# Substitutions in a nanobody against a Pseudomonas AprI/Inh inhibitor

The target was an AprI/Inh family metalloprotease inhibitor from Pseudomonas.

Target sequence: MASSLLLPSRESLAGQWQLSVNDGSAQICVLELCVQAPTLAGDLQCAARLLGQQPGSWEPTPDGLWLFDQEGNGLVHLNRQGTRYTASGKRGELTFSRDVRD

Starting nanobody, numbered sequentially along the chain: EVQLLESGGGEVQPGGSLRLSCAASGFTLGDYYMSWYRQAPGKQREWVSTILPSGYTQYAESVKGRFTISRDNAKNTLYLQMSSLRAEDTAVYYCAKHELTENELGYPGSTPKYWGQGTLVTVKP

Computed backbone of the complex, before any changes:
Amino acid sequence: MASSLLLPSRESLAGQWQLSVNDGSAQICVLELCVQAPTLAGDLQCAARLLGQQPGSWEPTPDGLWLFDQEGNGLVHLNRQGTRYTASGKRGELTFSRDVRD
Amino acid sequence: EVQLLESGGGEVQPGGSLRLSCAASGFTLGDYYMSWYRQAPGKQREWVSTILPSGYTQYAESVKGRFTISRDNAKNTLYLQMSSLRAEDTAVYYCAKHELTENELGYPGSTPKYWGQGTLVTVKP
Repeated sequence: MASSLLLPSRESLAGQWQLSVNDGSAQICVLELCVQAPTLAGDLQCAARLLGQQPGSWEPTPDGLWLFDQEGNGLVHLNRQGTRYTASGKRGELTFSRDVRD
Repeated sequence: EVQLLESGGGEVQPGGSLRLSCAASGFTLGDYYMSWYRQAPGKQREWVSTILPSGYTQYAESVKGRFTISRDNAKNTLYLQMSSLRAEDTAVYYCAKHELTENELGYPGSTPKYWGQGTLVTVKP
């Protein structure tokens, strides 16, 4: 029984991603998902404005992706929607994606 | 009913080791975020370590390299292996079960909701 067959590898997700919300702002936060010591890099202050607190790490799940703070809290679980990750909240839909060349 | 019972605390010399256990009942431990926190006298509770359902682990910077969180899903038990203990590690250690919750911005988050009664770790000179 292979309970992790649907879990994407950290290597497959590593790299630059964009975090945004559909609240009418044009703000896009460019973040780096780091494989070793699975930390977040990039524009963490931008991400803090969208999330309410600065994220520090990340972890894939079979159905999505967690962004965590540095105090043991999951700041947001984003659900997998194809190649994108999304979550709904008071500000609207958060989107975390890397295929934005259109 | 969710119950968490810590054990394994005690008195130890600096540089020593202890293994804490947290026996869980009322839920399947491996399906949830599980954490260790600690609280020293006169201080706020401090996050120590978390293990995710995937098995991925996270550590506070102050314990990284010295503490190891693990679990045995067949025994429904969470562990914290502590080594190279220092006086600053003296605290009551708590096992915590996280629950999905809505954060202040309405997004699905995860925070500790159920706590054990704690086990005391004392590191003496």

All structures and outcomes here were computed rather than measured, and real binding may differ.

## Y to S at position 56

Against the starting design, Y to S at binder position 56 was predicted to bind better. This CDR2 tyrosine had rested against target R10 and P38. Serine instead hydrogen-bonded to target E59, suggesting that a short hydroxyl side chain suited the nearby carboxylate. The variant became the template, the design on which further substitutions were made and judged.

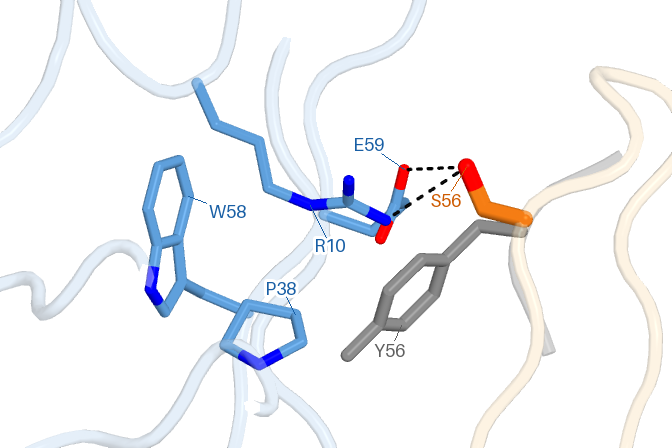
Y to S at position 56, with the old side chain gray, the new one orange, and target R10, P38 and E59 blue. These views use one predicted model apiece and draw its polar contacts as dashes; only those that persist from model to model count as bonds in the text.

## Q to V at position 58

The binder was changed from Q to V at position 58, and predicted binding declined. The CDR2 glutamine had lain against target F68, whereas valine only grazed target S57, perhaps because it was too short to reach the ring. Glutamine was retained.

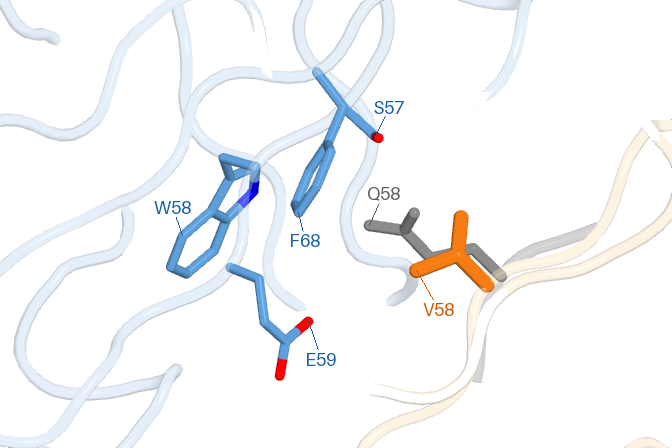
Q to V at position 58, beside target S57, W58, E59 and F68.

## L to I at position 100 and G to A at position 106

With L to I at position 100 and G to A at position 106, modelled binding was far weaker than in the template. In CDR3, L100 had contacted target W66, and G106 had skimmed target S88, G89 and K90. The variant could not be placed reliably on the target and was dropped, with neither substitution singled out by this round.

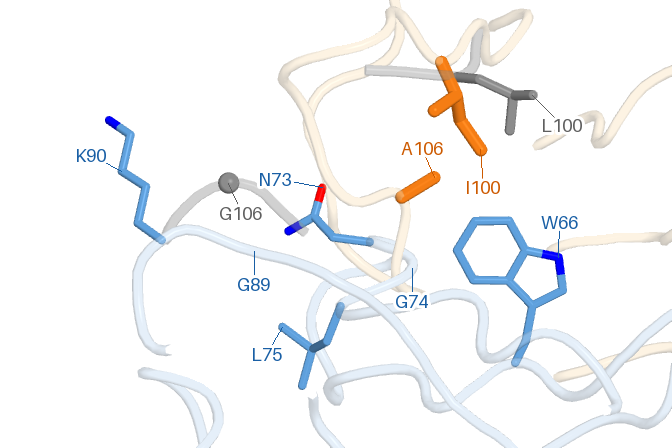
L to I at position 100 and G to A at position 106, overlaid on the template's pose near target W66, G89 and K90.

## Y to T at position 107

Y to T at position 107 yielded a binder expected to grip far less firmly than the template. This CDR3 tyrosine had nestled among target V76, A87, S88, G89 and L94 and hydrogen-bonded to the backbone of target G92. No dependable complex emerged with threonine, which probably could not fill that largely nonpolar site. Tyrosine stayed.

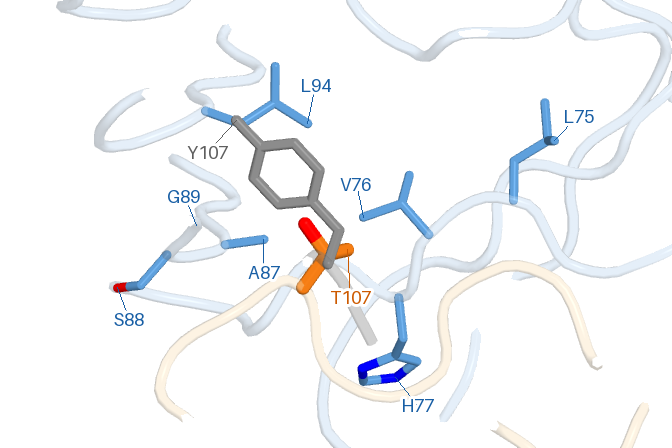
Y to T at position 107, among target V76, A87, S88, G89 and L94.

## G to A at position 106

The model suggested that G to A at position 106 alone greatly hindered recognition of the target. The binding arrangement was again uncertain, so this substitution was enough to account for the earlier paired loss. Glycine may have allowed a close approach to target S88 through K90, or a backbone turn unfavorable for alanine. It remained in the template.

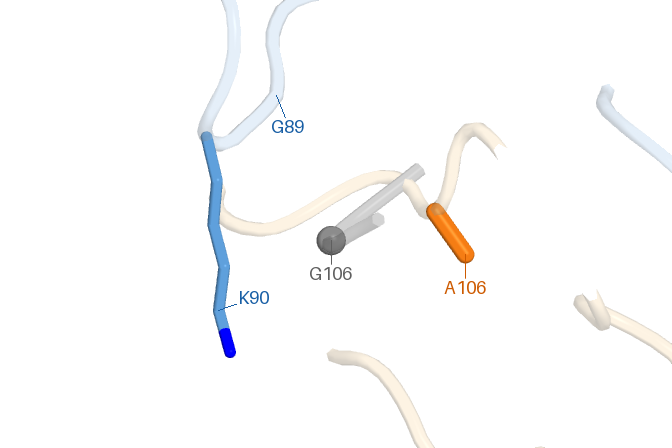
G to A at position 106, beside target G89 and K90.

## G to V at position 109

The variant with G to V at position 109 was expected to bind far more weakly than the template. This CDR3 glycine had lightly touched target W66, G74 and L75. Valine pressed against L75, but binder N103 lost its hydrogen bond to that residue's backbone, and binder W47 lost contact with target Q70. The branched side chain may have crowded the interface, and it was not kept.

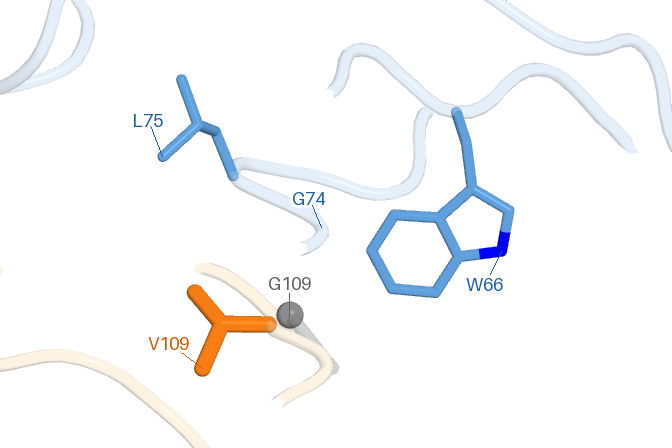
G to V at position 109, near target W66, G74 and L75.

## Y to T at position 33

Compared with the template, Y to T at position 33 was predicted to be about equivalent. The CDR1 tyrosine had contacted target W66 and F68 and hydrogen-bonded to W66, while threonine made no consistent contact. The contacts did not explain why this loss cost so little. The template was unchanged.

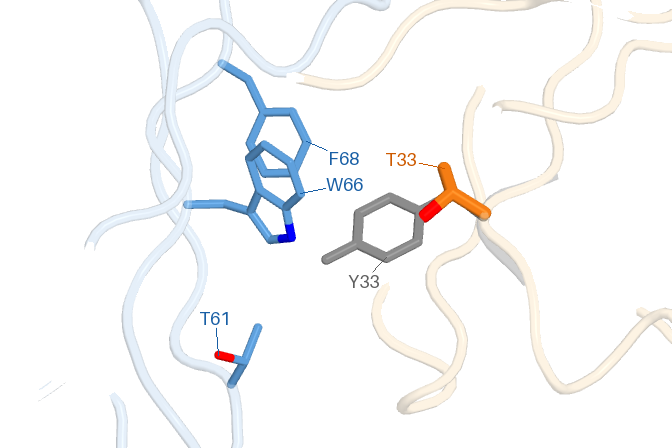
Y to T at position 33, near target T61, W66 and F68.

## H to R at position 98 and Y to W at position 107

CDR3 received H to R at position 98 and Y to W at position 107, and computed binding declined sharply. Histidine had only brushed target G72, whereas arginine hydrogen-bonded to its backbone. Tryptophan reached target V21, L51 and R91, lost A87, and bonded to the backbone of L50 instead of G92.

The new contacts did not account for the decline. The larger ring or the added charge might have fitted poorly, but their effects could not be separated, and both were discarded.

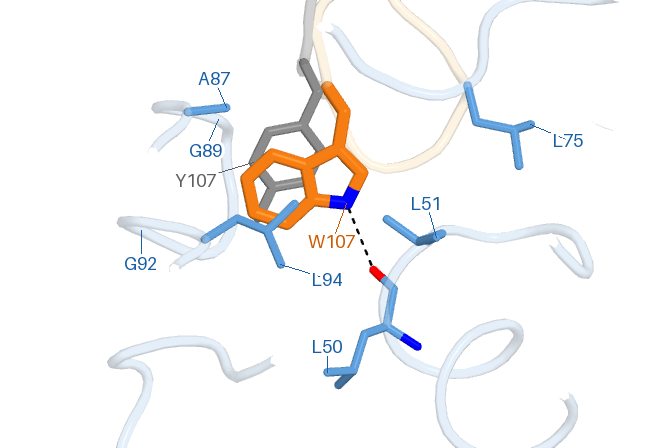
Y to W at position 107, among target L50, L51, A87, G92 and L94.

## P to A at position 112

In the variant with P to A at position 112, modelled binding was about as strong as in the template. The CDR3 proline had scarcely met target N73. Alanine, which unlike proline has a backbone NH, formed a main-chain hydrogen bond to it. Binder W47 meanwhile lost contact with target Q70, possibly offsetting the gain. Alanine was not carried forward.

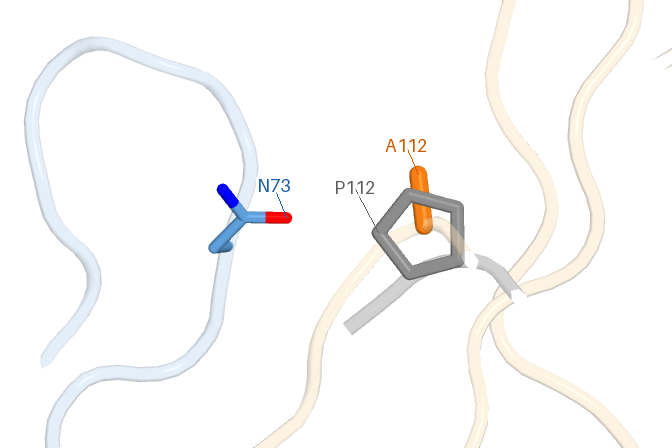
P to A at position 112, beside target N73.

## N to R at position 103 and P to S at position 108

N to R at position 103 with P to S at position 108 gave a binder predicted to hold the target far less firmly. In the template's CDR3, N103 had hydrogen-bonded to the backbone of target L75, and P108 had paired backbone to backbone with target H77. The variant had no trustworthy placement, leaving the cause unresolved, and neither substitution was adopted.

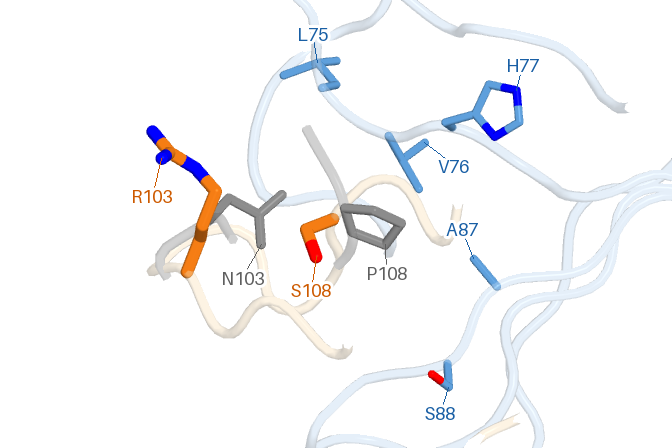
N to R at position 103 and P to S at position 108, near target L75, V76 and H77.

## N to F at position 103

According to the model, N to F at position 103 severely impaired recognition. Phenylalanine's side chain could not replace the hydrogen bond to the backbone of target L75, and its bulk may have been hard to accommodate. With no reliable complex, this explanation remained an inference. Asparagine was retained.

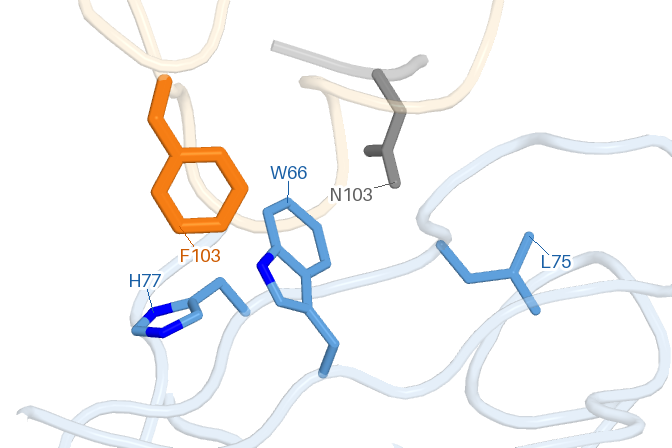
N to F at position 103, overlaid on the template's pose near target W66, L75 and H77.

## S to N at position 110

S to N at position 110 was expected to give weaker binding than the template. Both residues at this CDR3 site contacted target W66 and shared a backbone hydrogen bond with target G74. The losses lay elsewhere: binder Y33 no longer leaned on target W66, binder S56 lost its hydrogen bond to target E59, and binder Q58 left target F68. The larger side chain may have shifted the binder, and serine stayed.

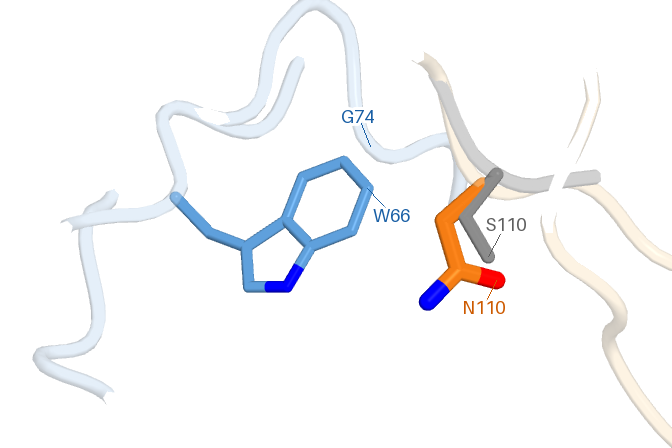
S to N at position 110, beside target W66 and G74.

## T to Q at position 111

Set against the template, T to Q at position 111 was computed to bind about equally well. The CDR3 threonine had sat against target N73, which glutamine only grazed, suggesting that this loop contact contributed little. The template kept threonine.

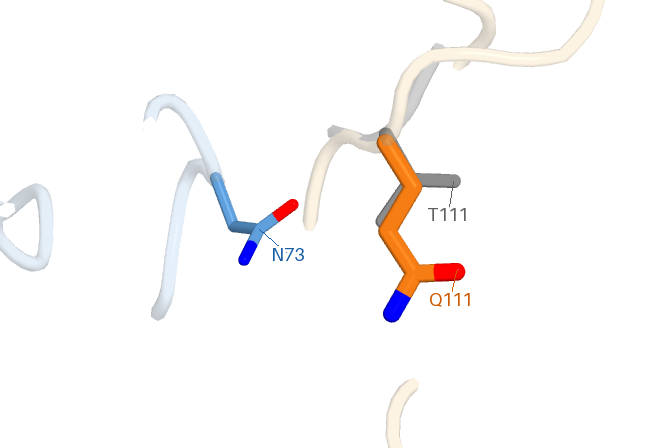
T to Q at position 111, beside target N73.

## Y to D at position 107

The binder was changed from Y to D at position 107, and the predicted outcome was a steep decline. The variant could not be positioned with confidence and was set aside. Aspartate removed the ring that had met target V76, A87 and L94, and its charge was probably costly to bury among them.

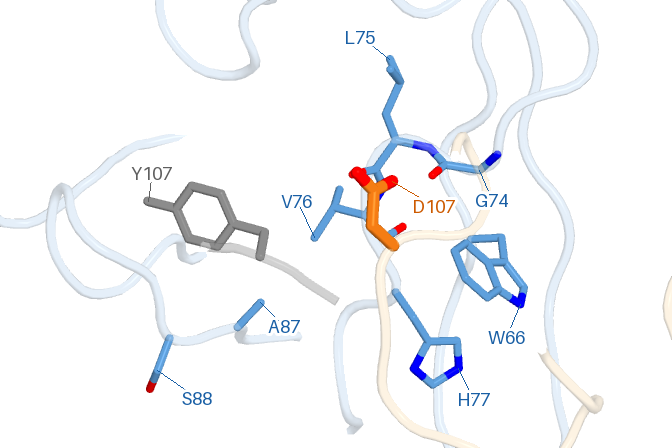
Y to D at position 107, overlaid on the template's pose near target V76, H77, A87 and S88.

## Y to F at position 33 and G to A at position 109

With Y to F at position 33 and G to A at position 109, modelled binding was stronger than in the template. Phenylalanine gave up the hydrogen bond to target W66 but stayed against the aromatic rings of W66 and F68. Alanine, like glycine, lightly touched target W66, G74 and L75, so a methyl group apparently fitted where valine had not.

Binder Q58 also gained a hydrogen bond to the backbone of target W58. Neither substitution could be credited alone, and both entered the template.

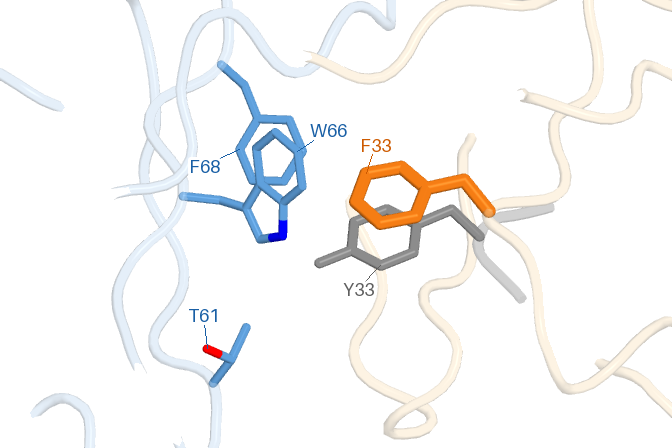
Y to F at position 33, near target T61, W66 and F68.

## P to V at position 108

P to V at position 108 yielded a binder predicted to grip more firmly than the template. Valine preserved the backbone hydrogen bond with target H77 and also settled against that residue. Neighboring binder Y107 gained contact with target L51 while losing target A87 and its bond to the G92 backbone. Removing proline's constraint may have let CDR3 fit the target strand more closely. Valine was carried forward.

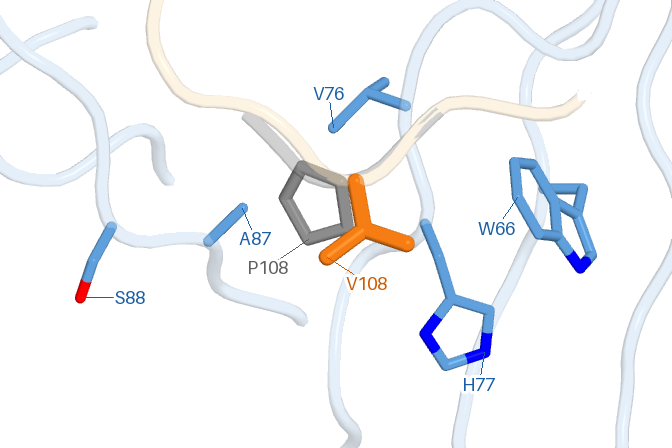
P to V at position 108, near target V76, H77 and A87.

## L to F at position 105 and G to W at position 106

The model suggested that L to F at position 105 with G to W at position 106 greatly hindered recognition. In CDR3, L105 had contacted L51 on a target helix and paired with the backbone of target K90. No credible arrangement was found, and the pair was dropped. Since even alanine had been poorly tolerated at 106, tryptophan was a plausible cause, though it was not tested alone.

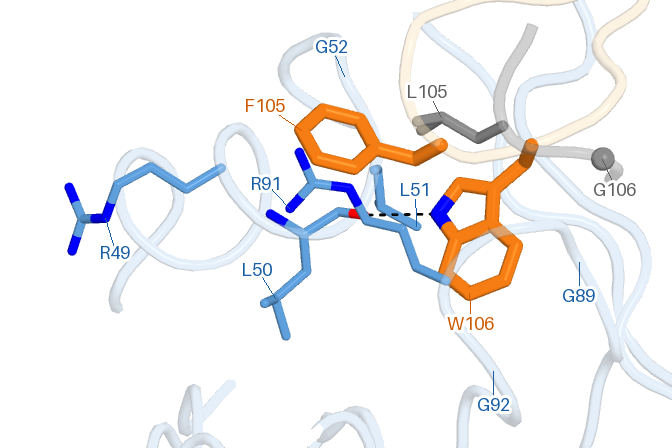
L to F at position 105 and G to W at position 106, near target L50, L51, G89 and R91.

## S to Y at position 56 and L to A at position 105

The variant with S to Y at position 56 and L to A at position 105 was expected to bind far more weakly than the template. Tyrosine touched target L7 and E59 but lacked serine's hydrogen bond. Alanine kept the backbone pairing with target K90 but exchanged target L51 for R91. Binder E104 also lost its bond to K90, and binder Y107 moved from L51 back to target A87 and G92. Both substitutions may have contributed, and neither was kept.

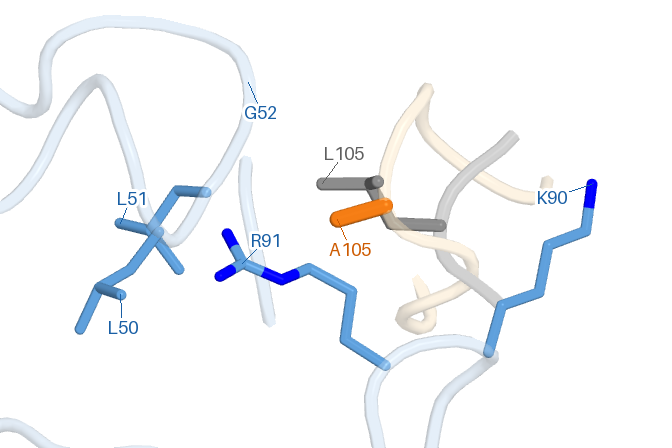
L to A at position 105, near target L51, K90 and R91.

## L to Y at position 52 and Q to L at position 58

Relative to the template, L to Y at position 52 with Q to L at position 58 was predicted to bind worse. In CDR2, Y52 contacted target E59 and F68, as leucine had. L58 lay against target S57 and F68 but could not make glutamine's hydrogen bonds to S57 and the W58 backbone. That loss offered a likely explanation, although the tyrosine's effect was not isolated. The template stood.

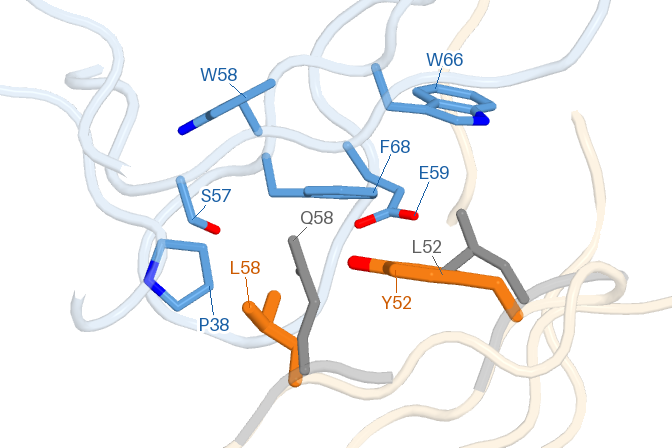
L to Y at position 52 and Q to L at position 58, near target S57, W58, E59 and F68.

## The best design and what the predictions favored

The best design carried Y to F at position 33, Y to S at position 56, P to V at position 108 and G to A at position 109. It was predicted to bind far better than the start, with a confidently modelled interface.

Final sequence: EVQLLESGGGEVQPGGSLRLSCAASGFTLGDYFMSWYRQAPGKQREWVSTILPSGSTQYAESVKGRFTISRDNAKNTLYLQMSSLRAEDTAVYYCAKHELTENELGYVASTPKYWGQGTLVTVKP

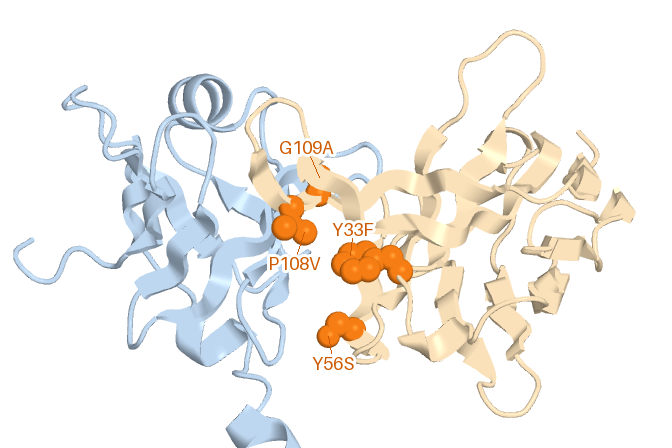
The final complex, with the target pale blue, the binder pale orange, and side chains that differ from the start as orange spheres.

The predictions favored a CDR3 whose backbone bonded to target G74, H77 and K90. Its preferred side chains were tyrosine at 107 among target L51, V76 and L94, asparagine at 103 for the backbone of target L75, and valine at 108 against target H77. Leucines at 100 and 105 covered target W66 and L51, though neither was varied alone. Close approaches called for small residues: glycine at 106, glycine or alanine at 109, and serine at 110.

Outside CDR3, the predictions favored serine at 56 for target E59 and glutamine at 58 for target S57, W58 and F68. Phenylalanine at 33 suited the target's aromatic patch, although that position, like 111 and 112, tolerated change. The substitutions to avoid were those that enlarged 106 or 110, put valine at 109, replaced Y107 with a short polar or charged residue, or exchanged the amides at 58 and 103 for hydrophobic side chains.